Side-chain swaps in a minibinder against valyl-tRNA synthetase

The surface covered by this 73-residue minibinder lay on an alphaproteobacterial valyl-tRNA synthetase sequence, possibly a single domain of the enzyme. It comprised an exposed strand edge, a neighbouring helix and the N-terminal stretch. All structures and binding outcomes described here were computed rather than measured.

Target sequence: MDVTPLVPEGVQIIHGYGDGAFRIAQIVHHGPVLVMPEMTIPWAVEAGNALDPVDLATLEPILSAGSRFDILLIGTGSKQVFVPPAVRQAIRDRGPVAEMMDTGAACRTFNVLLAEGRRVAAALLPVG

Starting binder: DDSRFDRLRGYLPRHRVLEEGPDVTRLEFVLRSKRAAGHLIAMLRDDPDLFDILDVRRDGDTIYIIADYRPPR

Predicted structure:
């Protein structure tokens, strides 16, 4: 059966991750990424900075479209990074509920929620 | 070098098992929109070693997708 008419072009399925990179929609992205169903862009966090990597301003590409997303997954790398309650509330005030987890869990959850038709975006720190 | 990436395998949306064999399990997915169905098809086709889409049917706004699943070793 030809299912091509049902498949949107450029759907950002996360194929895998490792070695500081992600393979998403047949493209390798190095470093932190913001993933939306239709596009992936660099996440402008400072990897060598001691500052909190979840800066609300860096999430603006997702949050400016905030009513388009119900869920924002935040992949915090190999281990969970604390996100202050005020930042989480600020994200919710823009629309989506933020869910923090390690990056691998975030990649898997993104794919599942996307396939269920949920309005999901992801902000992912790499591993490795 | 892409072979060194952790593949995101075995994470499936809600489904029903139609038939379970020793090497292959036949799954049914029920989707409520063309967009959800398209995203699922894209996900399954991203991993053709694990999934083989057998059938896609529509009944109103509901879309049924039947696929064979071969778990990774």
């Amino acid at each position: 059966m030809d299912v091509t008419p049902l498949v949107p072009e450029g759907v950002q399925i996360i194929h895998g991750y490792g070695d500081g990179a992600f393979r998403i929609a047949q493209i390798v992205h190095h470093g932190p990424v913001l993933v939306m169903p239709e596009m992936t862009i660099p996440w402008a966090v400072e990897a060598g900075n001691a500052l909190d990597p979840v800066d609300l301003a860096t999430l603006e590409p997702i949050l400016s479209a905030g009513s388009r997303f119900d869920i924002l997954l935040i992949g915090t790398g190999s281990k969970q990074v604390f996100v202050p309650p005020a930042v989480r509330q600020a994200i919710r005030d823009r629309g989506p509920v933020a869910e923090m987890m390690d990056t691998g869990a975030a990649c898997r959850t993104f794919n599942v929620l996307l396939a269920e038709g949920r309005r999901v975006a992801a902000a992912l720190l790499p591993v490795g | 070098d892409d072979s060194r990436f952790d593949r995101l395998r075995g994470y499936l949306p809600r489904h029903r098992v139609l038939e379970e064999g020793p090497d292959v399990t036949r799954l049914e997915f029920v989707l409520r929109s063309k967009r959800a169905a398209g995203h699922l098809i894209a996900m399954l086709r991203d991993d053709p070693d694990l999934f083989d889409i057998l059938d896609v049917r529509r009944d109103g706004d509901t879309i049924y997708i039947i696929a064979d699943y071969r778990p990774p070793r």

In the starting model, a binder loop laid F5 across target G16, Y17, A21, F22, R23 and V28, and set L8 between the strand and the helix. The binder's helix brought H39, L40 and M43 against the target helix, and I41 against target V3, L6 and V7. Each design made swaps in the current lead, initially the starting binder, and was compared with it.

The first design, F5L with R35M, reduced predicted binding. No reliable pose emerged. Binder R35 had lacked a steady partner, whereas F5 had covered a broad patch, so the loss of the aromatic ring was the likelier cause, although neither swap was tested alone.

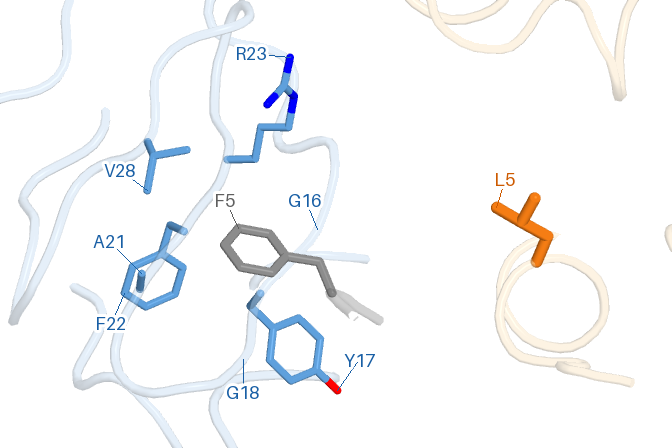
F5L laid onto the earlier pose, with the old side chain gray, the new one orange and target residues, including Y17, F22 and R23, blue. Each close-up shows one of several predicted models, with close polar atoms joined by dashes; the discussion ignores those that don't recur across predictions.

With L12K and R14N, predicted binding was greatly improved, and this design became the current lead. The old side chains had only grazed target V112 and E116, respectively, and the new ones made no steady contact. Elsewhere, the backbone hydrogen bond to target Y17 passed from binder D6 to F5, and D6 replaced D2 against target R23. The loop may have settled differently, but contacts at the swapped positions did not explain the gain.

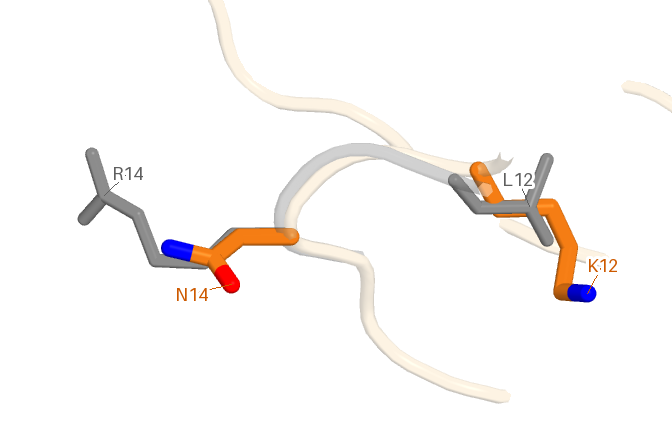
L12K and R14N, with the old binder laid onto the new pose.

Combining D6P, K34A, R35K and R45K sharply reduced predicted binding. The binder could no longer be placed with confidence. Its D6 had formed a salt bridge with target R23, and its R35 a hydrogen bond to the backbone of target G117, while K34 and R45 had made little or no contact. Proline removes both the charge and the backbone NH at position 6, one possible cause among several.

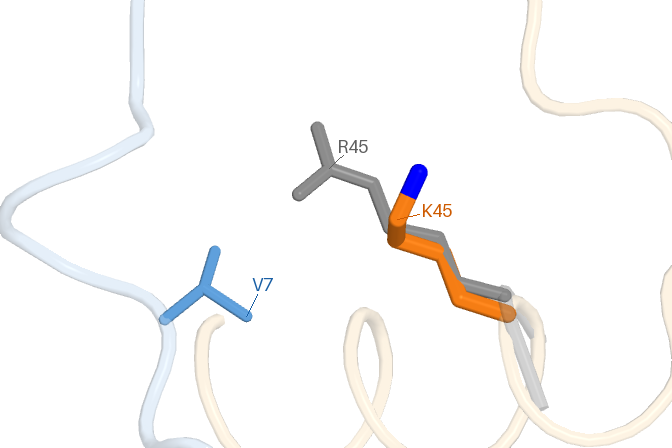
R45K beside target V7.

F5T and L8H together left predicted binding much reduced. The pose was uncertain. In the lead, binder F5 had rested on the target strands, and L8 against target I14, H15, Y17, C107 and R108. More polar side chains probably suited these packing sites poorly.

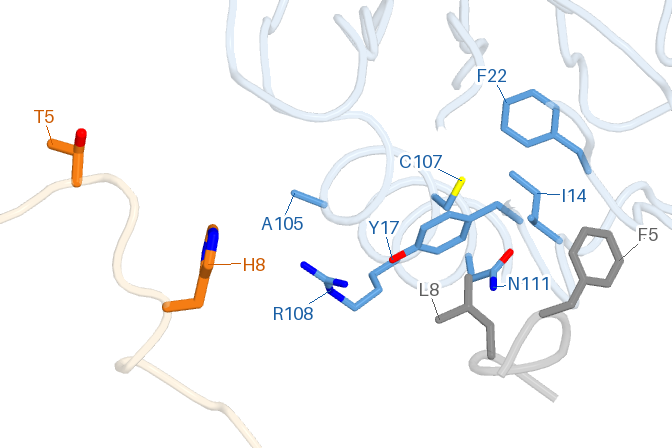
F5T and L8H among target I14, Y17, F22, C107 and R108.

The next design carried L8Q and H39L, and predicted binding was strongly reduced. It gave no dependable model of the complex. Glutamine would put a polar amide into the space that binder L8 had filled, and a leucine side chain could not reproduce the hydrogen bond from binder H39 to the backbone of target L114. Either change could have been responsible.

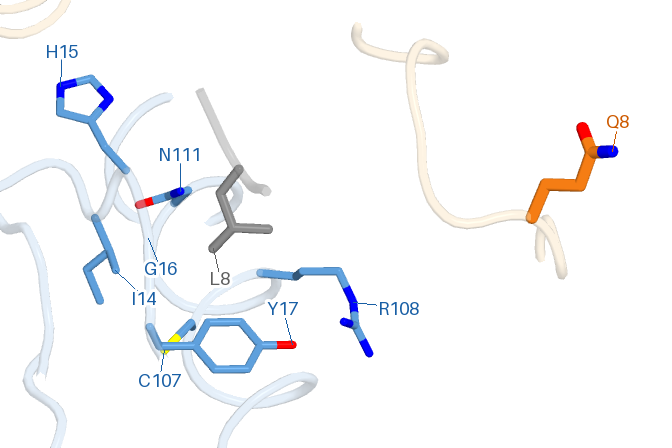
L8Q near target I14, H15, Y17, C107 and R108.

Pairing F5M with A36I greatly reduced predicted binding. The binder's position was unresolved. Methionine is hydrophobic but lacks the flat, rigid face that binder F5 had presented to the strands, and isoleucine may have been too bulky where binder A36 had met target E116.

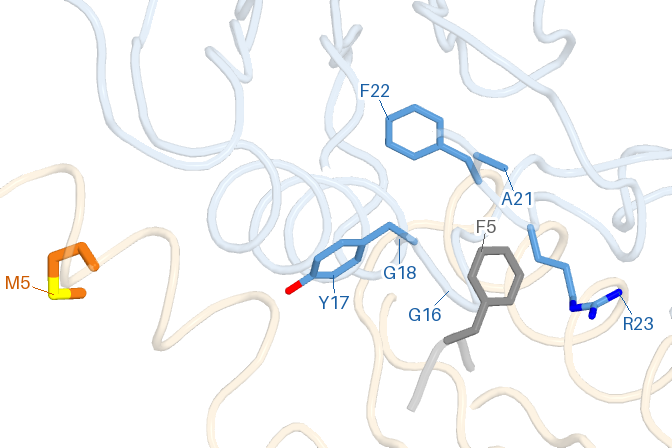
F5M with target G16, Y17, F22 and R23.

After G38L, A42H, D47N and R57M, predicted binding was markedly reduced. No convincing pose was found. Binder G38 had skimmed target L6, V7 and P8, and A42 had sat against target V11, so larger residues may have pushed the binder helix away. Binder D47 had only brushed target H15, and R57 had no lasting contact.

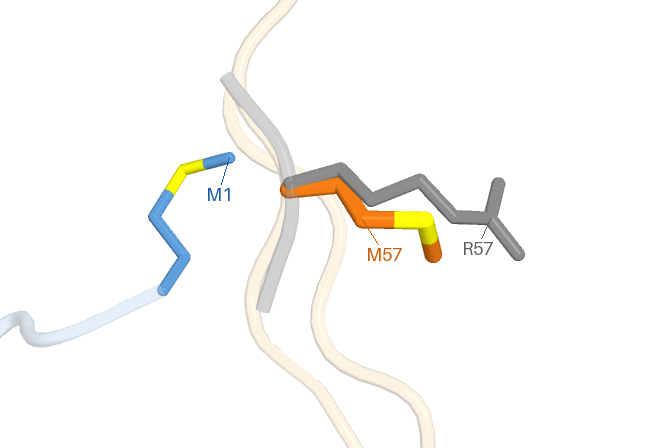
R57M near target M1.

F5Y and R7F also reduced predicted binding by a wide margin. The new contacts could not be assigned. Phenylalanine's side chain could not replace the hydrogen bond from binder R7 to the backbone of target Y17, and the added hydroxyl at position 5 may have fitted poorly. The two effects could not be separated.

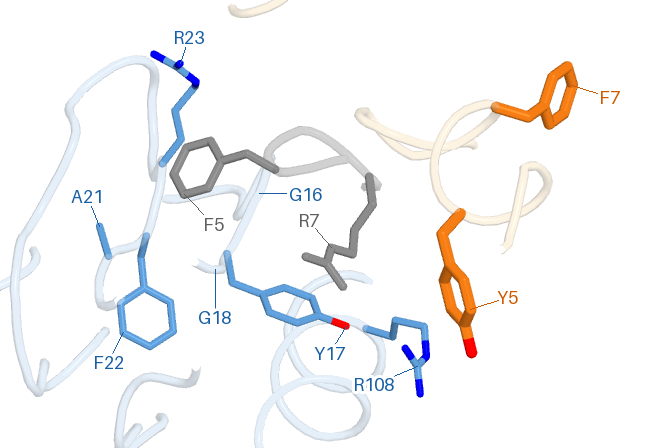
F5Y and R7F with target Y17, F22, R23 and R108.

In the design bearing F5I, R7V, L8K and D46E, predicted binding was severely reduced. Its placement was unreliable. The swaps removed the ring at binder position 5 and put a positive charge at position 8, which had adjoined target R108. They also lengthened binder D46, which had hydrogen-bonded to target H15. Any of these changes might have contributed.

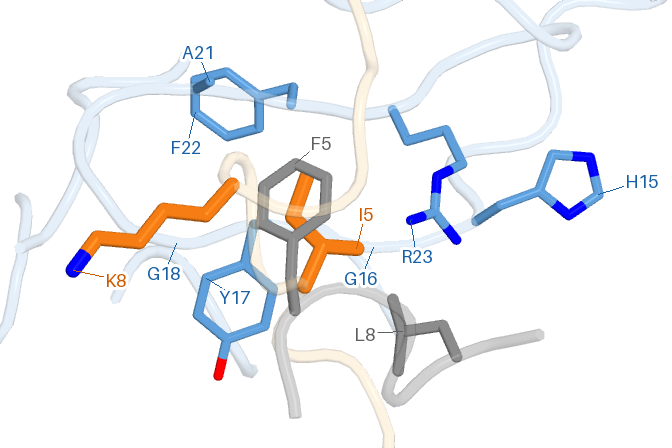
F5I and L8K alongside target H15, Y17, F22 and R23.

When F5M was combined with L31F, predicted binding was greatly reduced. No clear pose resulted. Binder L31 had scarcely reached target A115, although a larger residue there could have disturbed the binder's own fold. The similar result in both F5M designs suggested that a flexible hydrophobic chain was a poor substitute for the ring.

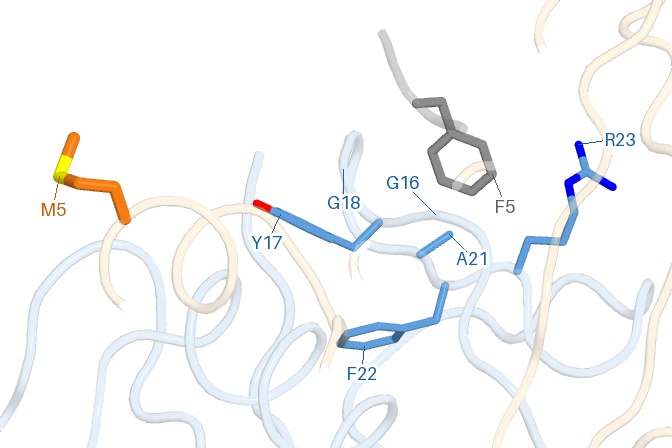
F5M beside target Y17, G18, A21 and F22.

The swaps R4L, K34W, H39F and I41F strongly reduced predicted binding. The complex was poorly defined. Binder R4 and K34 had been peripheral, but H39 had bonded to target L114 and I41 had leaned on target V7. Phenylalanine would forfeit that hydrogen bond at position 39 and might crowd the contact at position 41.

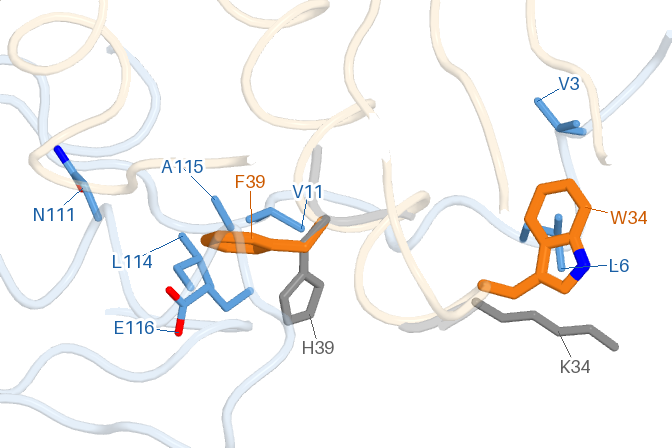
K34W and H39F with target V3, L6, V11 and L114.

With F5W, A36N, G38V and H39Y, predicted binding was much reduced. The model offered no trustworthy pose. Every swap enlarged a residue at or near the interface, so crowding was plausible, whether over the target strands or around target V7, L114 and E116.

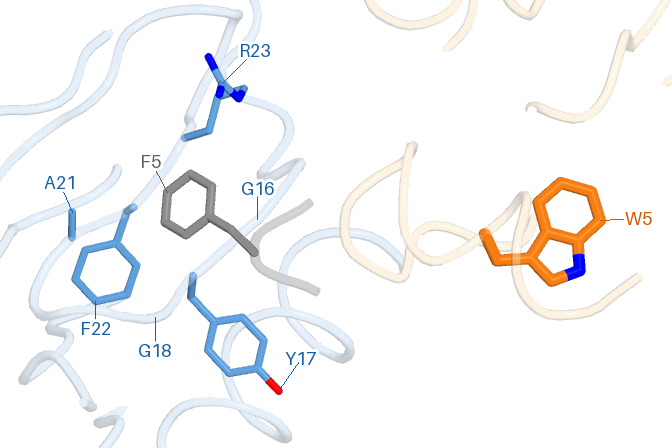
F5W near target G16, Y17, F22 and R23.

Introducing R4W, R7N, A36K and H39M sharply reduced predicted binding. The binding mode was left in doubt. Lysine at position 36 might have paired with target E116, but any such benefit was apparently outweighed. Methionine could not keep the bond from binder H39 to target L114, and asparagine may have been too short to reach the target backbone as R7 had.

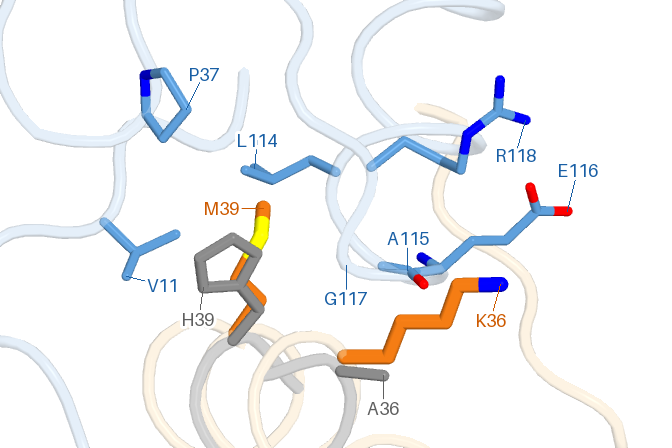
H39M and A36K among target V11, L114, A115 and E116.

For F5Y, D6G, P13D and R35V, predicted binding was heavily reduced. No firm pose was obtained. Besides altering the ring, the swaps removed the binder side chains that had engaged target R23 and G117, and put an acid where P13 had rested on target A115. Gaining a glycine and losing a proline may also have loosened the loop.

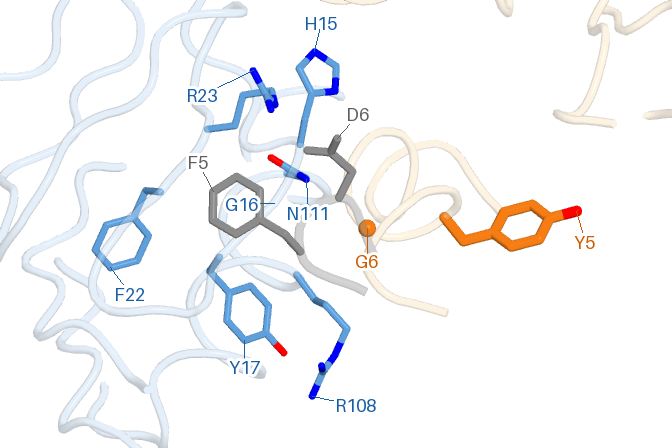
F5Y and D6G with target H15, Y17, F22 and R23.

D6E, L8P, K12L and N14R improved predicted binding, and this design became the current lead. Positions 12 and 14 thereby returned to their starting residues, with L12 lightly touching the target helix and R14 forming a backbone hydrogen bond with target E116. Binder E6 took over from F5 the backbone pairing with target Y17, while R7 lost its contact there. The salt bridge to target R23 passed from position 6 to binder D2, R4 gained one with target D19, and F5 reached target V28. Binder P8, lacking a backbone NH, lost leucine's backbone bond to target H15 but still nestled against H15, C107 and R108. Proline may have stiffened the loop in a suitable shape while keeping the site nonpolar, although no design isolated it.

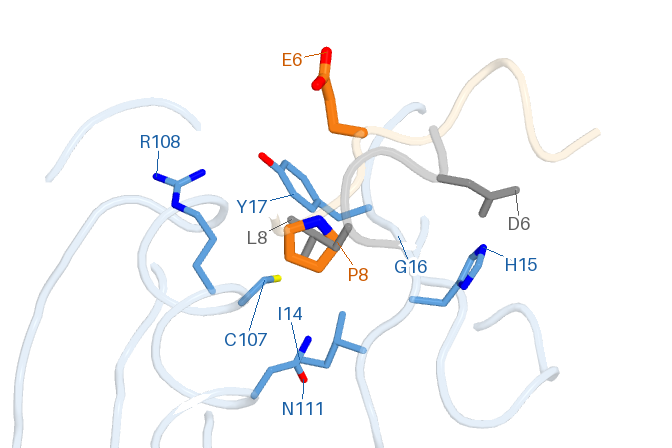
L8P and D6E with target H15, Y17, C107 and R108.

L40I together with L54R greatly reduced predicted binding. Binder I40 still met target A115, while R54 lost leucine's faint contact with target M1. Binder P8 and V56 gained packing against target I14 and V3, respectively, but A42 left target V11, and M43 left target N111 and V112. A β-branched residue in the helix, or a new charge on the strand, may have shifted the binder helix.

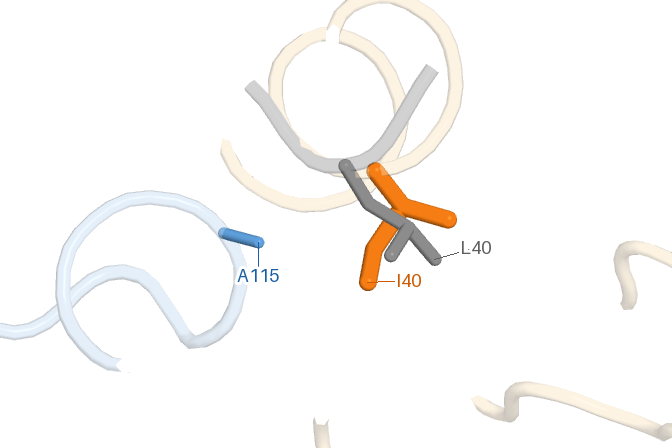
L40I beside target A115.

The best design overall was the one made by D6E, L8P, K12L and N14R. It differed from the start only by D6E and L8P, and that pair greatly improved predicted binding, with a confidently modelled interface.

Final binder: DDSRFERPRGYLPRHRVLEEGPDVTRLEFVLRSKRAAGHLIAMLRDDPDLFDILDVRRDGDTIYIIADYRPPR

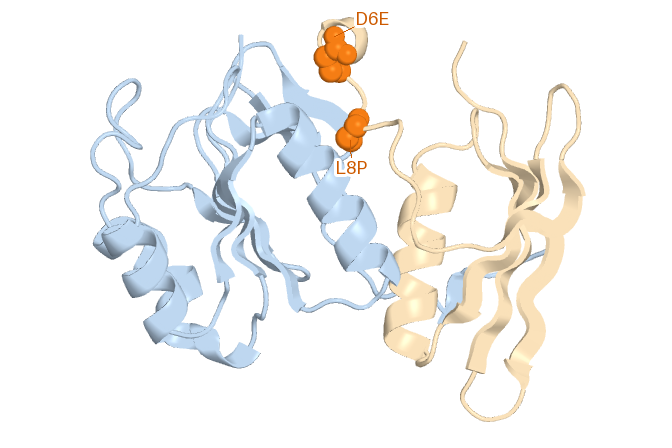
The whole final complex, with the target pale blue, the binder pale orange and the side chains changed by D6E and L8P as orange spheres.

Taken together, the predictions favored a binder that held this target with both a loop and a helix. In the loop, they favored phenylalanine at position 5 over the target strands, backbone pairing with target Y17, and a nonpolar residue at position 8 against target H15, C107 and R108, best as proline accompanied by E6. Binder D2 and R4 complemented the charges of target R23 and D19. In the helix, the favored design kept H39 and D46 as hydrogen-bond partners for target L114 and H15, hydrophobic L40, I41 and M43 for packing, and small residues at 36, 38 and 42. Because swaps always came in groups, these individual preferences remained inferences. The predictions disfavored designs that replaced F5 or H39, even with other aromatics, put a polar or charged residue at position 8, added bulk along the helix face, or combined L40I with L54R.